Reshaping a minibinder against thymidylate kinase

The starting design is a 68-residue minibinder that lays its first helix and a strand against thymidylate kinase from Halobacteroidaceae, possibly one domain of that enzyme. All structures and binding outcomes here are predictions, with no measurements behind them.

Target sequence: MSQTTGIILEGIPATGKSTIISEMLSRSEIINRDFMSLFTFGEDITQRVLERKDNKAKITKDDNLNLLNDILTPLEKYKIYYQKRGWIGDEKEHRYGFVLERFHLTHANYFSHISWEDVIDIDQRLLKLNSKLCFLTMEKKVMEERIIHSRGEEWRKYISRFGNSNKEIVNYYYQQQQNKRMLVDRSSLPKLILDTSTKNWGEIVDEIISFWGI

Starting binder: MVKSLYEQILEALLKVLELEPKNPKKKNPKKFIIEVPPYEEDDELPPKIRVYSKGKLIIEVELKPKDD

Predicted complex (target, then binder):
């Protein structure tokens, strides 16, 4: 059994990534596990930090790749330091985990200057860290309510750049979900795909925990 | 001194490693959750790495953006 295990949550806005992370972290299976440490990286650091500067400076391919590497390389180094720590007892009892809210698939899907070919190396490095992929989807028919109506005015102002009507905005996000599914299919990571349309968070988290195998 | 994002993340991870007991069978081993949360309501503040043990914040590191 590997000492490290990671899960990457992917999905378009409003699929429930933050809700699922919060529910998962409150579960007795997580709180009472023998994990020594669990590291979570929210989408703010894995992606959104670049978007906050989009209006003032060009975001380059190097900016994307440097951000991904600034997160992934420390995790790879931590594995080395962890292995060399001199733990007492069975190595199977010395484990840690990480959660990434969005990562390389979002960069390849969201930024037109990043392709799958640019992030293949990152996908393989994640595989070596025993990472698994969870892709959250929702049916198109719930997207208008979930993405547009259930969020605040500042968010609605931001997404108006993707269409002149609610239908156009929904079509944009539906296409983003389909495009991300193609990247999920190309990834070498073990993957679970979950429809969150009914907001059955308890059952969804049950499946994720079982799939993660923690 | 301004540290890169890479250095700040690694430093936080290694600090957590220092706090982990070498013997996990010790009663009440500490379990750490590291969280890089979204910006607070005042979006002008840089993101932070927060480390919790048993629901209590024990380490907070401010992430500094790279130079523009």
């Amino acid at each position: 059994m590997s000492q490290t295990t990671g899960i990457i949550l992917e999905g378009i806005p409003a699929t429930g990534k933050s809700t699922i992370i919060s529910e998962m972290l409150s579960r007795s299976e997580i709180i009472n596990r023998d994990f020594m440490s669990l590291f979570t990286f929210g989408e703010d650091i894995t992606q959104r930090v670049l978007e906050r500067k989009d209006n003032k400076a060009k975001i380059t391919k190097d900016d994307n790749l440097n951000l991904l590497n600034d997160i992934l390389t420390p995790l790879e180094k931590y594995k080395i330091y962890y292995q060399k720590r001199g733990w007492i007892g069975d190595e199977k009892e010395h484990r840690y985990g990480f959660v990434l809210e969005r990562f390389h698939l979002t960069h390849a899907n969201y930024f037109s200057h990043i392709s799958w070919e640019d992030v293949i190396d990152i996908d393989q490095r994640l595989l070596k860290l025993n990472s698994k992929l969870c892709f959250l989807t929702m049916e198109k028919k719930v997207m208008e309510e979930r993405i547009i109506h259930s969020r605040g005015e500042e968010w609605r102002k931001y997404i108006s750049r993707f269409g002149n009507s609610n239908k156009e905005i929904v079509n944009y996000y539906y296409q983003q979900q389909q495009n991300k599914r193609m990247l999920v299919d190309r990834s070498s990571l073990p993957k679970l795909i979950l429809d969150t349309s009914t907001k059955n968070w308890g059952e969804i988290v049950d499946e994720i925990i079982s799939f993660w195998g923690i | 001194m301004v540290k890169s994002l890479y250095e700040q993340i690694l430093e936080a991870l290694l600090k957590v490693l220092e706090l982990e007991p070498k013997n996990p069978k010790k009663k009440n081993p500490k379990k750490f959750i590291i969280e890089v949360p979204p910006y607070e309501e005042d979006d002008e503040l840089p993101p932070k790495i927060r480390v919790y043990s048993k629901g209590k914040l024990i380490i907070e590191v401010e992430l500094k953006p790279k130079d523009d």

The binder's helix, from Leu5 to Leu17, covers a largely nonpolar target surface that includes Phe39, Phe41, Pro74, Tyr78 and Tyr81. Binder Phe32 and Ile34 pair through their backbones with the target strand at Leu38 and Thr40. Each variant mutates the current lead, initially this design, and its mutations are kept only if it becomes the new lead.

Q: Is the variant with leucine 17 to tyrosine and isoleucine 34 to leucine predicted to bind more strongly or more weakly?

A: More strongly, and it becomes the current lead. Tyr17 stays against target Tyr78, Tyr81, Tyr82 and Arg85, leaves Trp87, and hydrogen-bonds to the Tyr81 backbone. Binder Glu20 gains hydrogen bonds to target Tyr78 and Tyr82, while Leu34 keeps isoleucine's contacts. A ring with a hydroxyl plausibly suits this aromatic, polar patch, though neither mutation is tested alone.

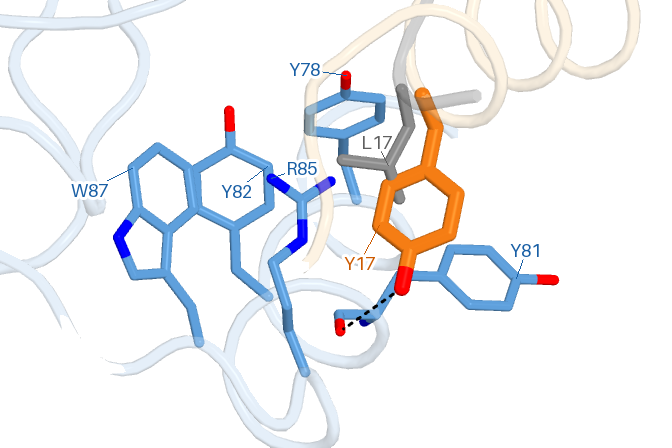
Leucine 17 to tyrosine beside target Tyr78, Tyr81, Tyr82 and Arg85, with the old side chain gray, the new one orange and target residues blue. The close-ups each come from a single predicted structure, whose polar contacts are dashed; the text counts only contacts that most of the models share.

Q: Could lysine 31 to leucine with proline 38 to serine give a tighter hold?

A: No, the predicted hold is looser. Lys31, in a binder loop, hydrogen-bonds to the backbone of target Arg33. Leucine's side chain cannot, and settles against target Ile30, Ile31 and Met36. Ser38 adds a hydrogen bond to target Glu101, apparently too little to compensate.

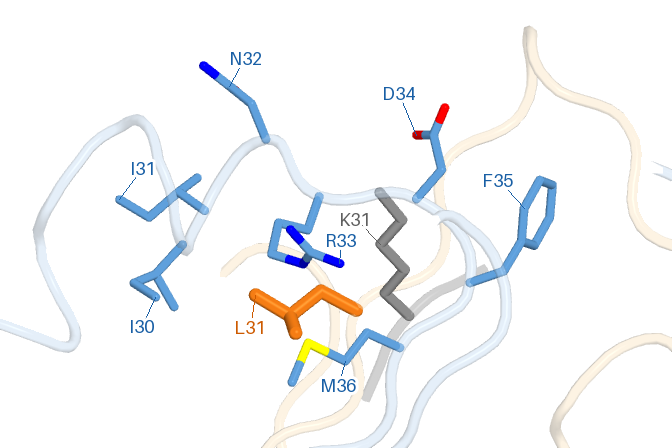
Lysine 31 to leucine near target Ile30, Ile31, Arg33 and Met36.

Q: How do isoleucine 9 to methionine and isoleucine 33 to valine look for binding?

A: Poor; predicted binding deteriorates. Met9 keeps target Phe41 and Pro74 but trades Ile71 for Ile45, and strand position 33 only grazes the target with either residue. Flexible methionine may fill the site under the helix less snugly than branched isoleucine.

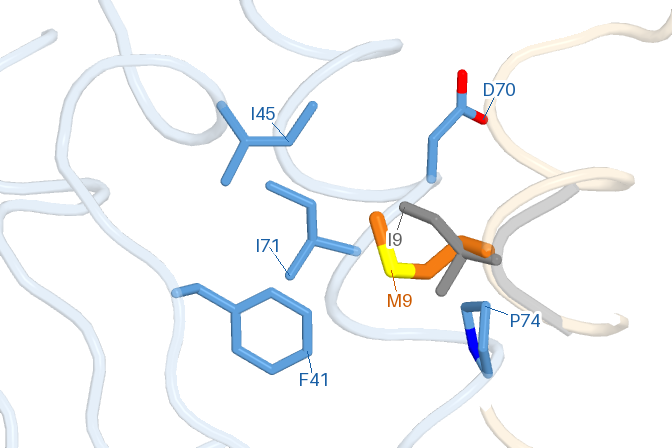
Isoleucine 9 to methionine among target Phe41, Ile45, Ile71 and Pro74.

Q: Should I expect tyrosine 6 to aspartate and leucine 14 to serine to leave binding intact, or change it?

A: Change it, much for the worse in the prediction, which finds no reliable placement for the binder. In the lead, Tyr6 covers target Asp70, Thr73, Pro74 and Lys77, and Leu14 meets target Tyr81. Small polar replacements probably strip too much nonpolar surface from the helix.

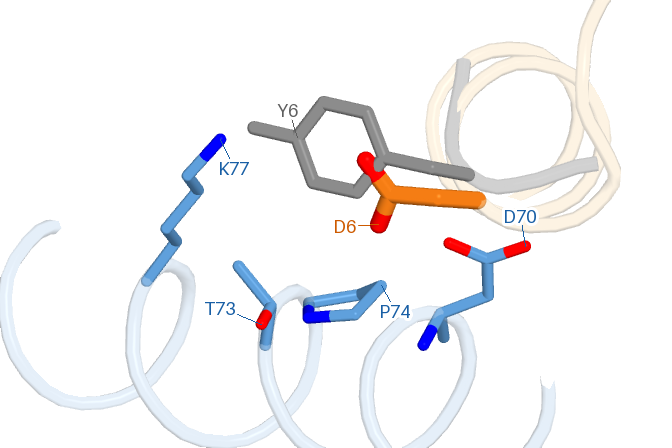
Tyrosine 6 to aspartate near target Asp70, Thr73, Pro74 and Lys77.

Q: Would you expect leucine 10 to isoleucine and proline 21 to isoleucine to loosen the hold?

A: Yes, the modelled hold loosens sharply, and the binder's position becomes uncertain. In the lead, Leu10 rests on target Pro74 and Lys77, and Pro21 on target Met36. Isoleucine favors helices less than leucine and restrains loops less than proline, so either mutation might contribute.

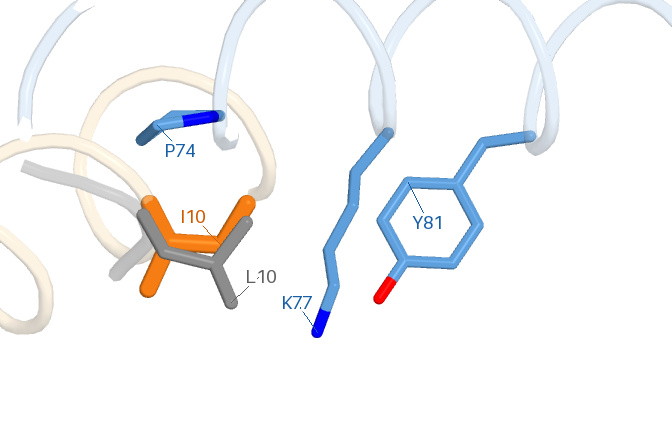
Leucine 10 to isoleucine near target Pro74, Lys77 and Tyr81.

Q: What do lysine 31 to glutamate and glutamate 41 to aspartate do to the strength of the complex?

A: They are predicted to weaken it. Glu31 loses the bond to the target's Arg33 backbone, and position 41 has no lasting contact either way. The binder shifts, and Phe32 loses backbone bonds to target Arg33 and Met36, suggesting that the lysine helps seat the neighboring strand.

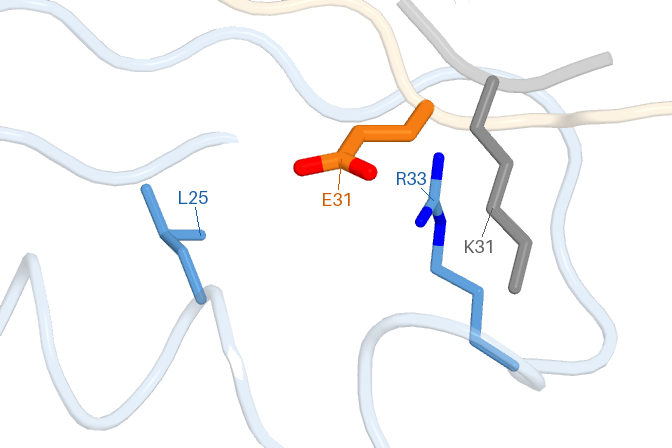
Lysine 31 to glutamate near target Leu25 and Arg33, with the old binder laid onto the new pose.

Q: Is the variant with leucine 5 to lysine and proline 24 to glutamine a stronger or weaker binder?

A: Much weaker, as computed, with no trustworthy bound arrangement. In the lead, Leu5 touches target Ile45 and Asp70, and loop residue Pro24 lies against target Trp87. Both nonpolar contacts may be poorly served by flexible polar side chains.

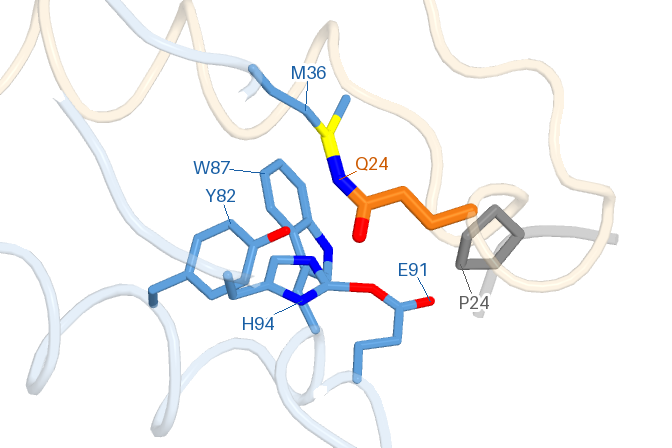
Proline 24 to glutamine near target Met36, Tyr82 and Trp87.

Q: Could leucine 10 to glutamate with tyrosine 17 to leucine tighten the hold?

A: No, a looser hold is predicted. Glu10 forms a salt bridge with target Lys77 and a hydrogen bond with Tyr81, but gives up Pro74. Leu17 regains target Trp87 while losing the hydrogen bonds to Tyr78 and Tyr81. The new salt bridge apparently cannot repay those losses.

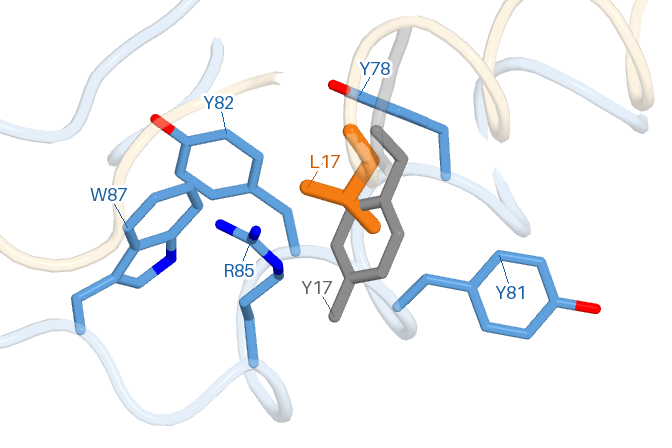
Tyrosine 17 to leucine among target Tyr78, Tyr81, Tyr82, Arg85 and Trp87.

Q: How do phenylalanine 32 to leucine and leucine 34 to isoleucine look for binding?

A: Very poor; predicted binding falls steeply. Both strand residues keep their backbone pairing with the target and now touch its Ser37, although position 32 loses its backbone bond to target Arg33. These modest changes do not explain so large a drop.

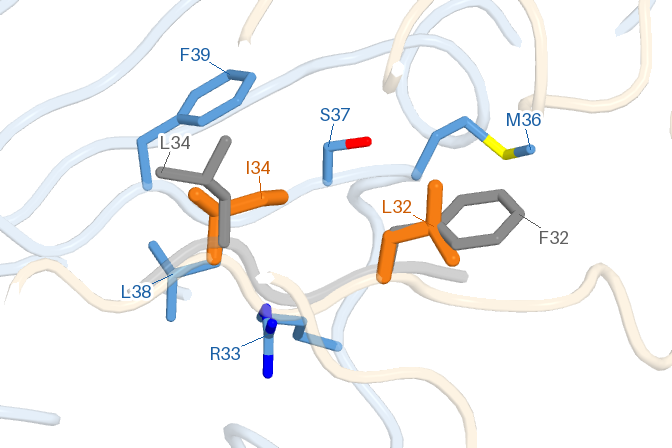
Phenylalanine 32 to leucine and leucine 34 to isoleucine beside target Arg33, Met36, Ser37, Leu38 and Phe39.

Q: Should I expect lysine 22 to glutamate and lysine 30 to arginine to preserve binding, or change it?

A: Change it, with a large predicted loss. These loop positions only brush the target before and after, 22 near its Arg85 and 30 near its Met36 or Ser37. Binder Tyr17 loses target Tyr82 and its bond to Tyr78, so the effect may be indirect.

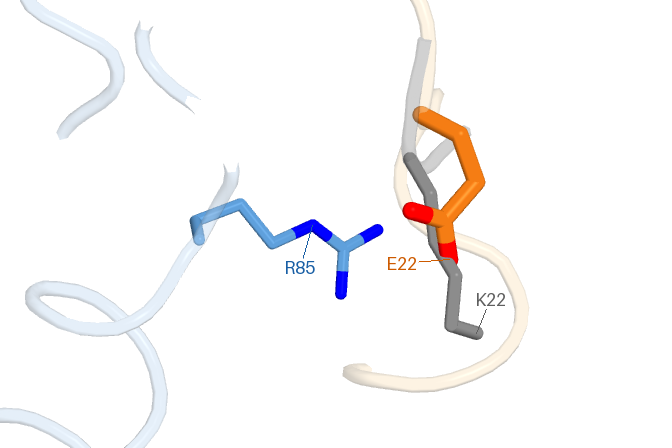
Lysine 22 to glutamate near target Arg85.

Q: Would you expect leucine 14 to isoleucine and lysine 31 to asparagine to loosen the hold?

A: Yes, greatly, in the model. Ile14 still meets target Tyr81. The shorter Asn31 bonds to the backbone of target Ile30 and Ile31 instead of Arg33, and binder Phe32 loses its own bond to Arg33. Which backbone group is reached may matter more than simply having a hydrogen bond.

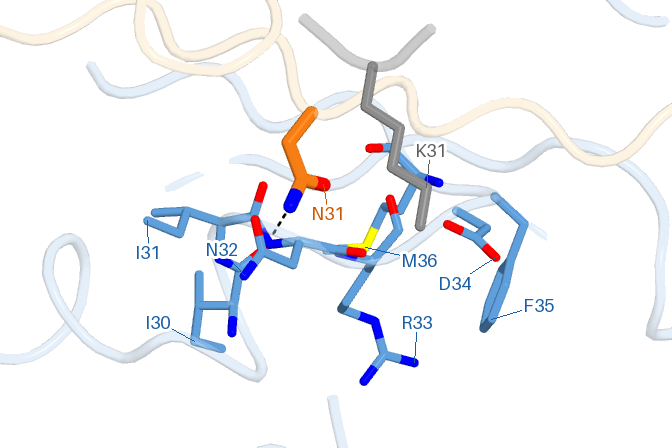
Lysine 31 to asparagine near target Ile30, Ile31, Arg33 and Met36.

Q: What do leucine 13 to phenylalanine and proline 65 to phenylalanine do to the strength of the complex?

A: They are predicted to strengthen it, and this variant becomes the current lead. Phe13 keeps target Phe39, Pro74, Leu75 and Tyr78 and also reaches Phe41. Near the binder's tail, Phe65 covers target Ile45 and Val49, where proline had no stable contact. Both rings plausibly bury more nonpolar surface, though their contributions cannot be separated.

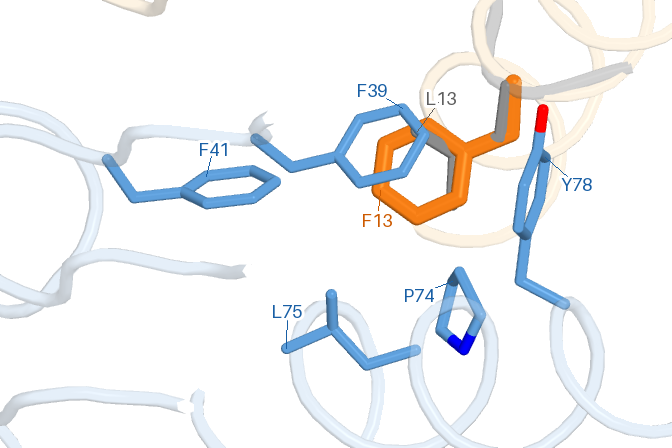
Leucine 13 to phenylalanine among target Phe39, Phe41, Pro74, Leu75 and Tyr78.

Q: Is the variant with lysine 31 to leucine and proline 37 to lysine a stronger or weaker binder?

A: Far weaker, by prediction. Leu31 loses target Arg33, and binder Phe32 loses backbone bonds to target Arg33 and Met36. Position 37 only skims target Asp44 with either residue, forming no salt bridge. The end of the strand again seems less well anchored.

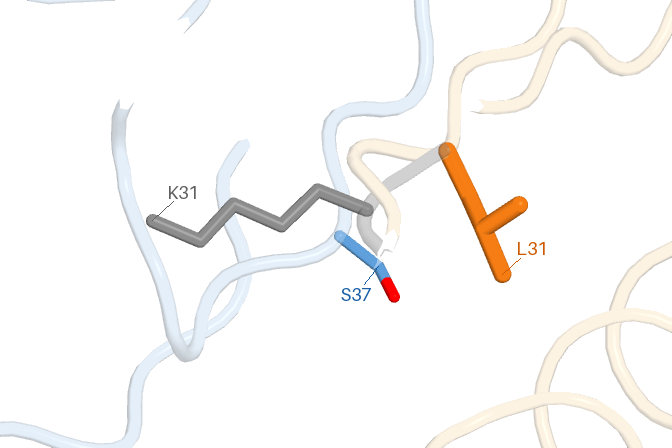
Lysine 31 to leucine near target Ser37, with the old binder laid onto the new pose.

Q: Could tyrosine 6 to aspartate with glutamate 20 to histidine give a tighter hold?

A: No, the computed hold is far looser, and the binder cannot be placed with confidence. In the lead, Glu20 hydrogen-bonds to target Ser37, Tyr78 and Tyr82 and forms a salt bridge with Arg85. Histidine lacks that negative charge, and losing the Tyr6 ring probably adds to the cost.

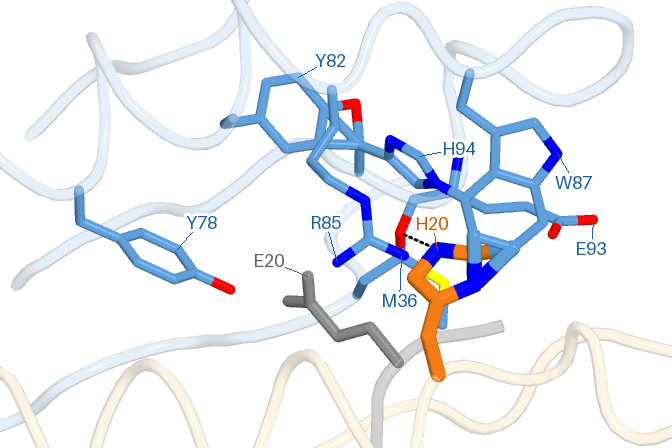
Glutamate 20 to histidine near target Met36, Tyr78, Tyr82 and Arg85.

Q: How do tyrosine 17 to leucine and lysine 31 to leucine look for binding?

A: Very poor; modelled binding deteriorates sharply. Leu17 stays among the target's tyrosines without hydrogen-bonding to Tyr78 or Tyr81. Leu31 moves to target Ile31, Phe35 and Ser37, abandoning Arg33. Nonpolar contact seems an inadequate substitute for these polar links.

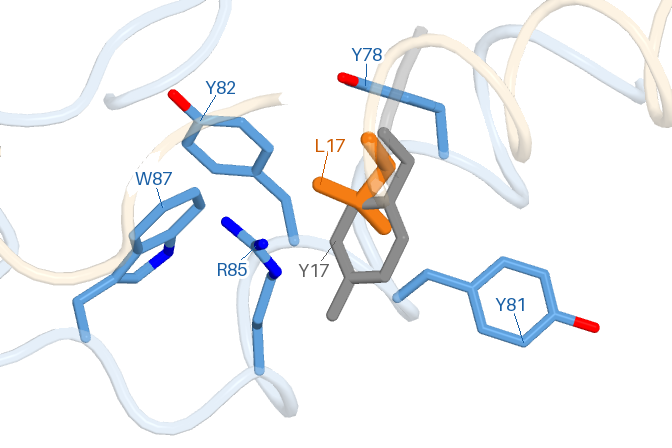
Tyrosine 17 to leucine beside target Tyr78, Tyr81, Tyr82, Arg85 and Trp87.

Q: Should I expect lysine 31 to histidine and phenylalanine 32 to leucine to leave binding intact, or change it?

A: Change it, with predicted binding far worse. His31 bonds to the backbone of target Ile30 instead of Arg33. Leu32 still pairs with target Leu38 but no longer bonds to Arg33 or Met36, which suggests fraying at this end of the strand.

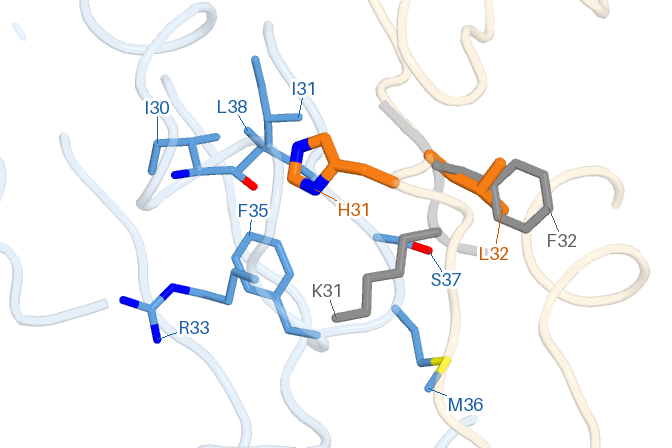
Lysine 31 to histidine and phenylalanine 32 to leucine near target Ile30, Arg33, Met36 and Leu38.

Q: Would you expect proline 21 to glutamate and valine 36 to isoleucine to loosen the hold?

A: No, the predicted hold is about unchanged, and the current lead stays. Ile36 keeps valine's backbone pairing and its contacts with target Phe41 and Ile45. Glu21 trades target Met36 for a salt bridge with Arg85, while binder Pro24 loses target Trp87 and Glu93. Gains and losses may cancel.

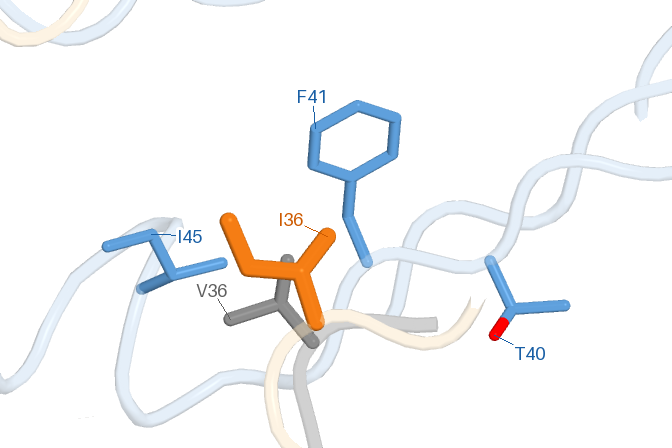
Valine 36 to isoleucine beside target Thr40, Phe41 and Ile45.

Q: What do tyrosine 6 to aspartate and tyrosine 17 to leucine do to the strength of the complex?

A: They weaken it, according to the model. Asp6 loses target Thr73 and Lys77 and puts its negative charge beside target Asp70, a likely repulsion. With Leu17 present, binder Glu20 loses its hydrogen bonds to target Tyr78 and Tyr82, hinting that Tyr17 helps organize that network.

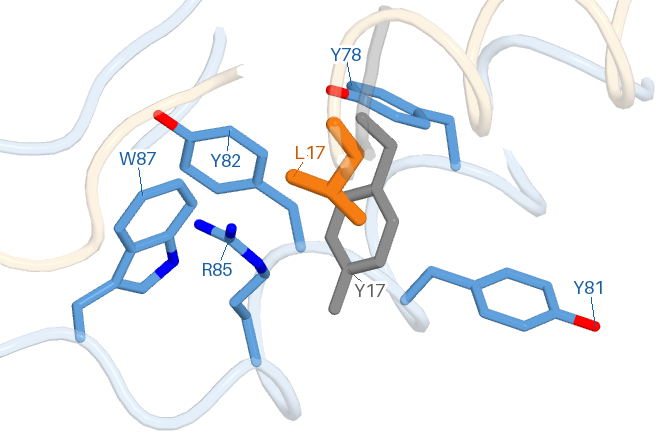
Tyrosine 17 to leucine near target Tyr78, Tyr81, Tyr82, Arg85 and Trp87.

The best design overall carries leucine 13 to phenylalanine, leucine 17 to tyrosine, isoleucine 34 to leucine and proline 65 to phenylalanine. It is predicted to bind far better than the start, with a confidently modelled interface.

Final binder: MVKSLYEQILEAFLKVYELEPKNPKKKNPKKFILEVPPYEEDDELPPKIRVYSKGKLIIEVELKFKDD

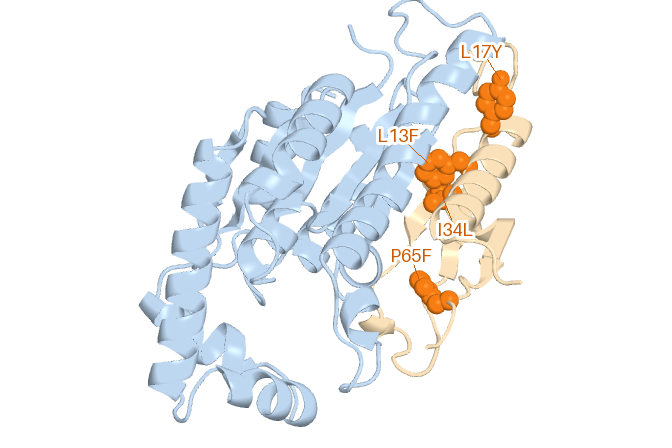
The final complex, with the target pale blue, the binder pale orange and side chains that differ from the start shown as orange spheres.

Mutations always come in pairs here, so preferences at single positions are inferences. The predictions favor a nonpolar helix face, with binder Leu5, Ile9, Leu10 and Leu14 around aromatic Tyr6 and Phe13, plus Phe65 over target Ile45 and Val49. At the target's Tyr78, Tyr82 and Arg85 patch, they favor a hydrogen-bonding ring at binder position 17 and a carboxylate at 20. Along the strand, they favor backbone pairing through binder Phe32, Leu34 and Val36, with the long Lys31 reaching the target's Arg33 backbone. Isoleucine at 36 and glutamate at 21 are tolerated together.

The predictions argue against an acid beside target Asp70, small or charged residues on the helix's nonpolar face, returning to leucine at 17, and replacing Lys31 or Phe32. Added salt bridges bring no predicted gain in variants that also give up nonpolar contacts.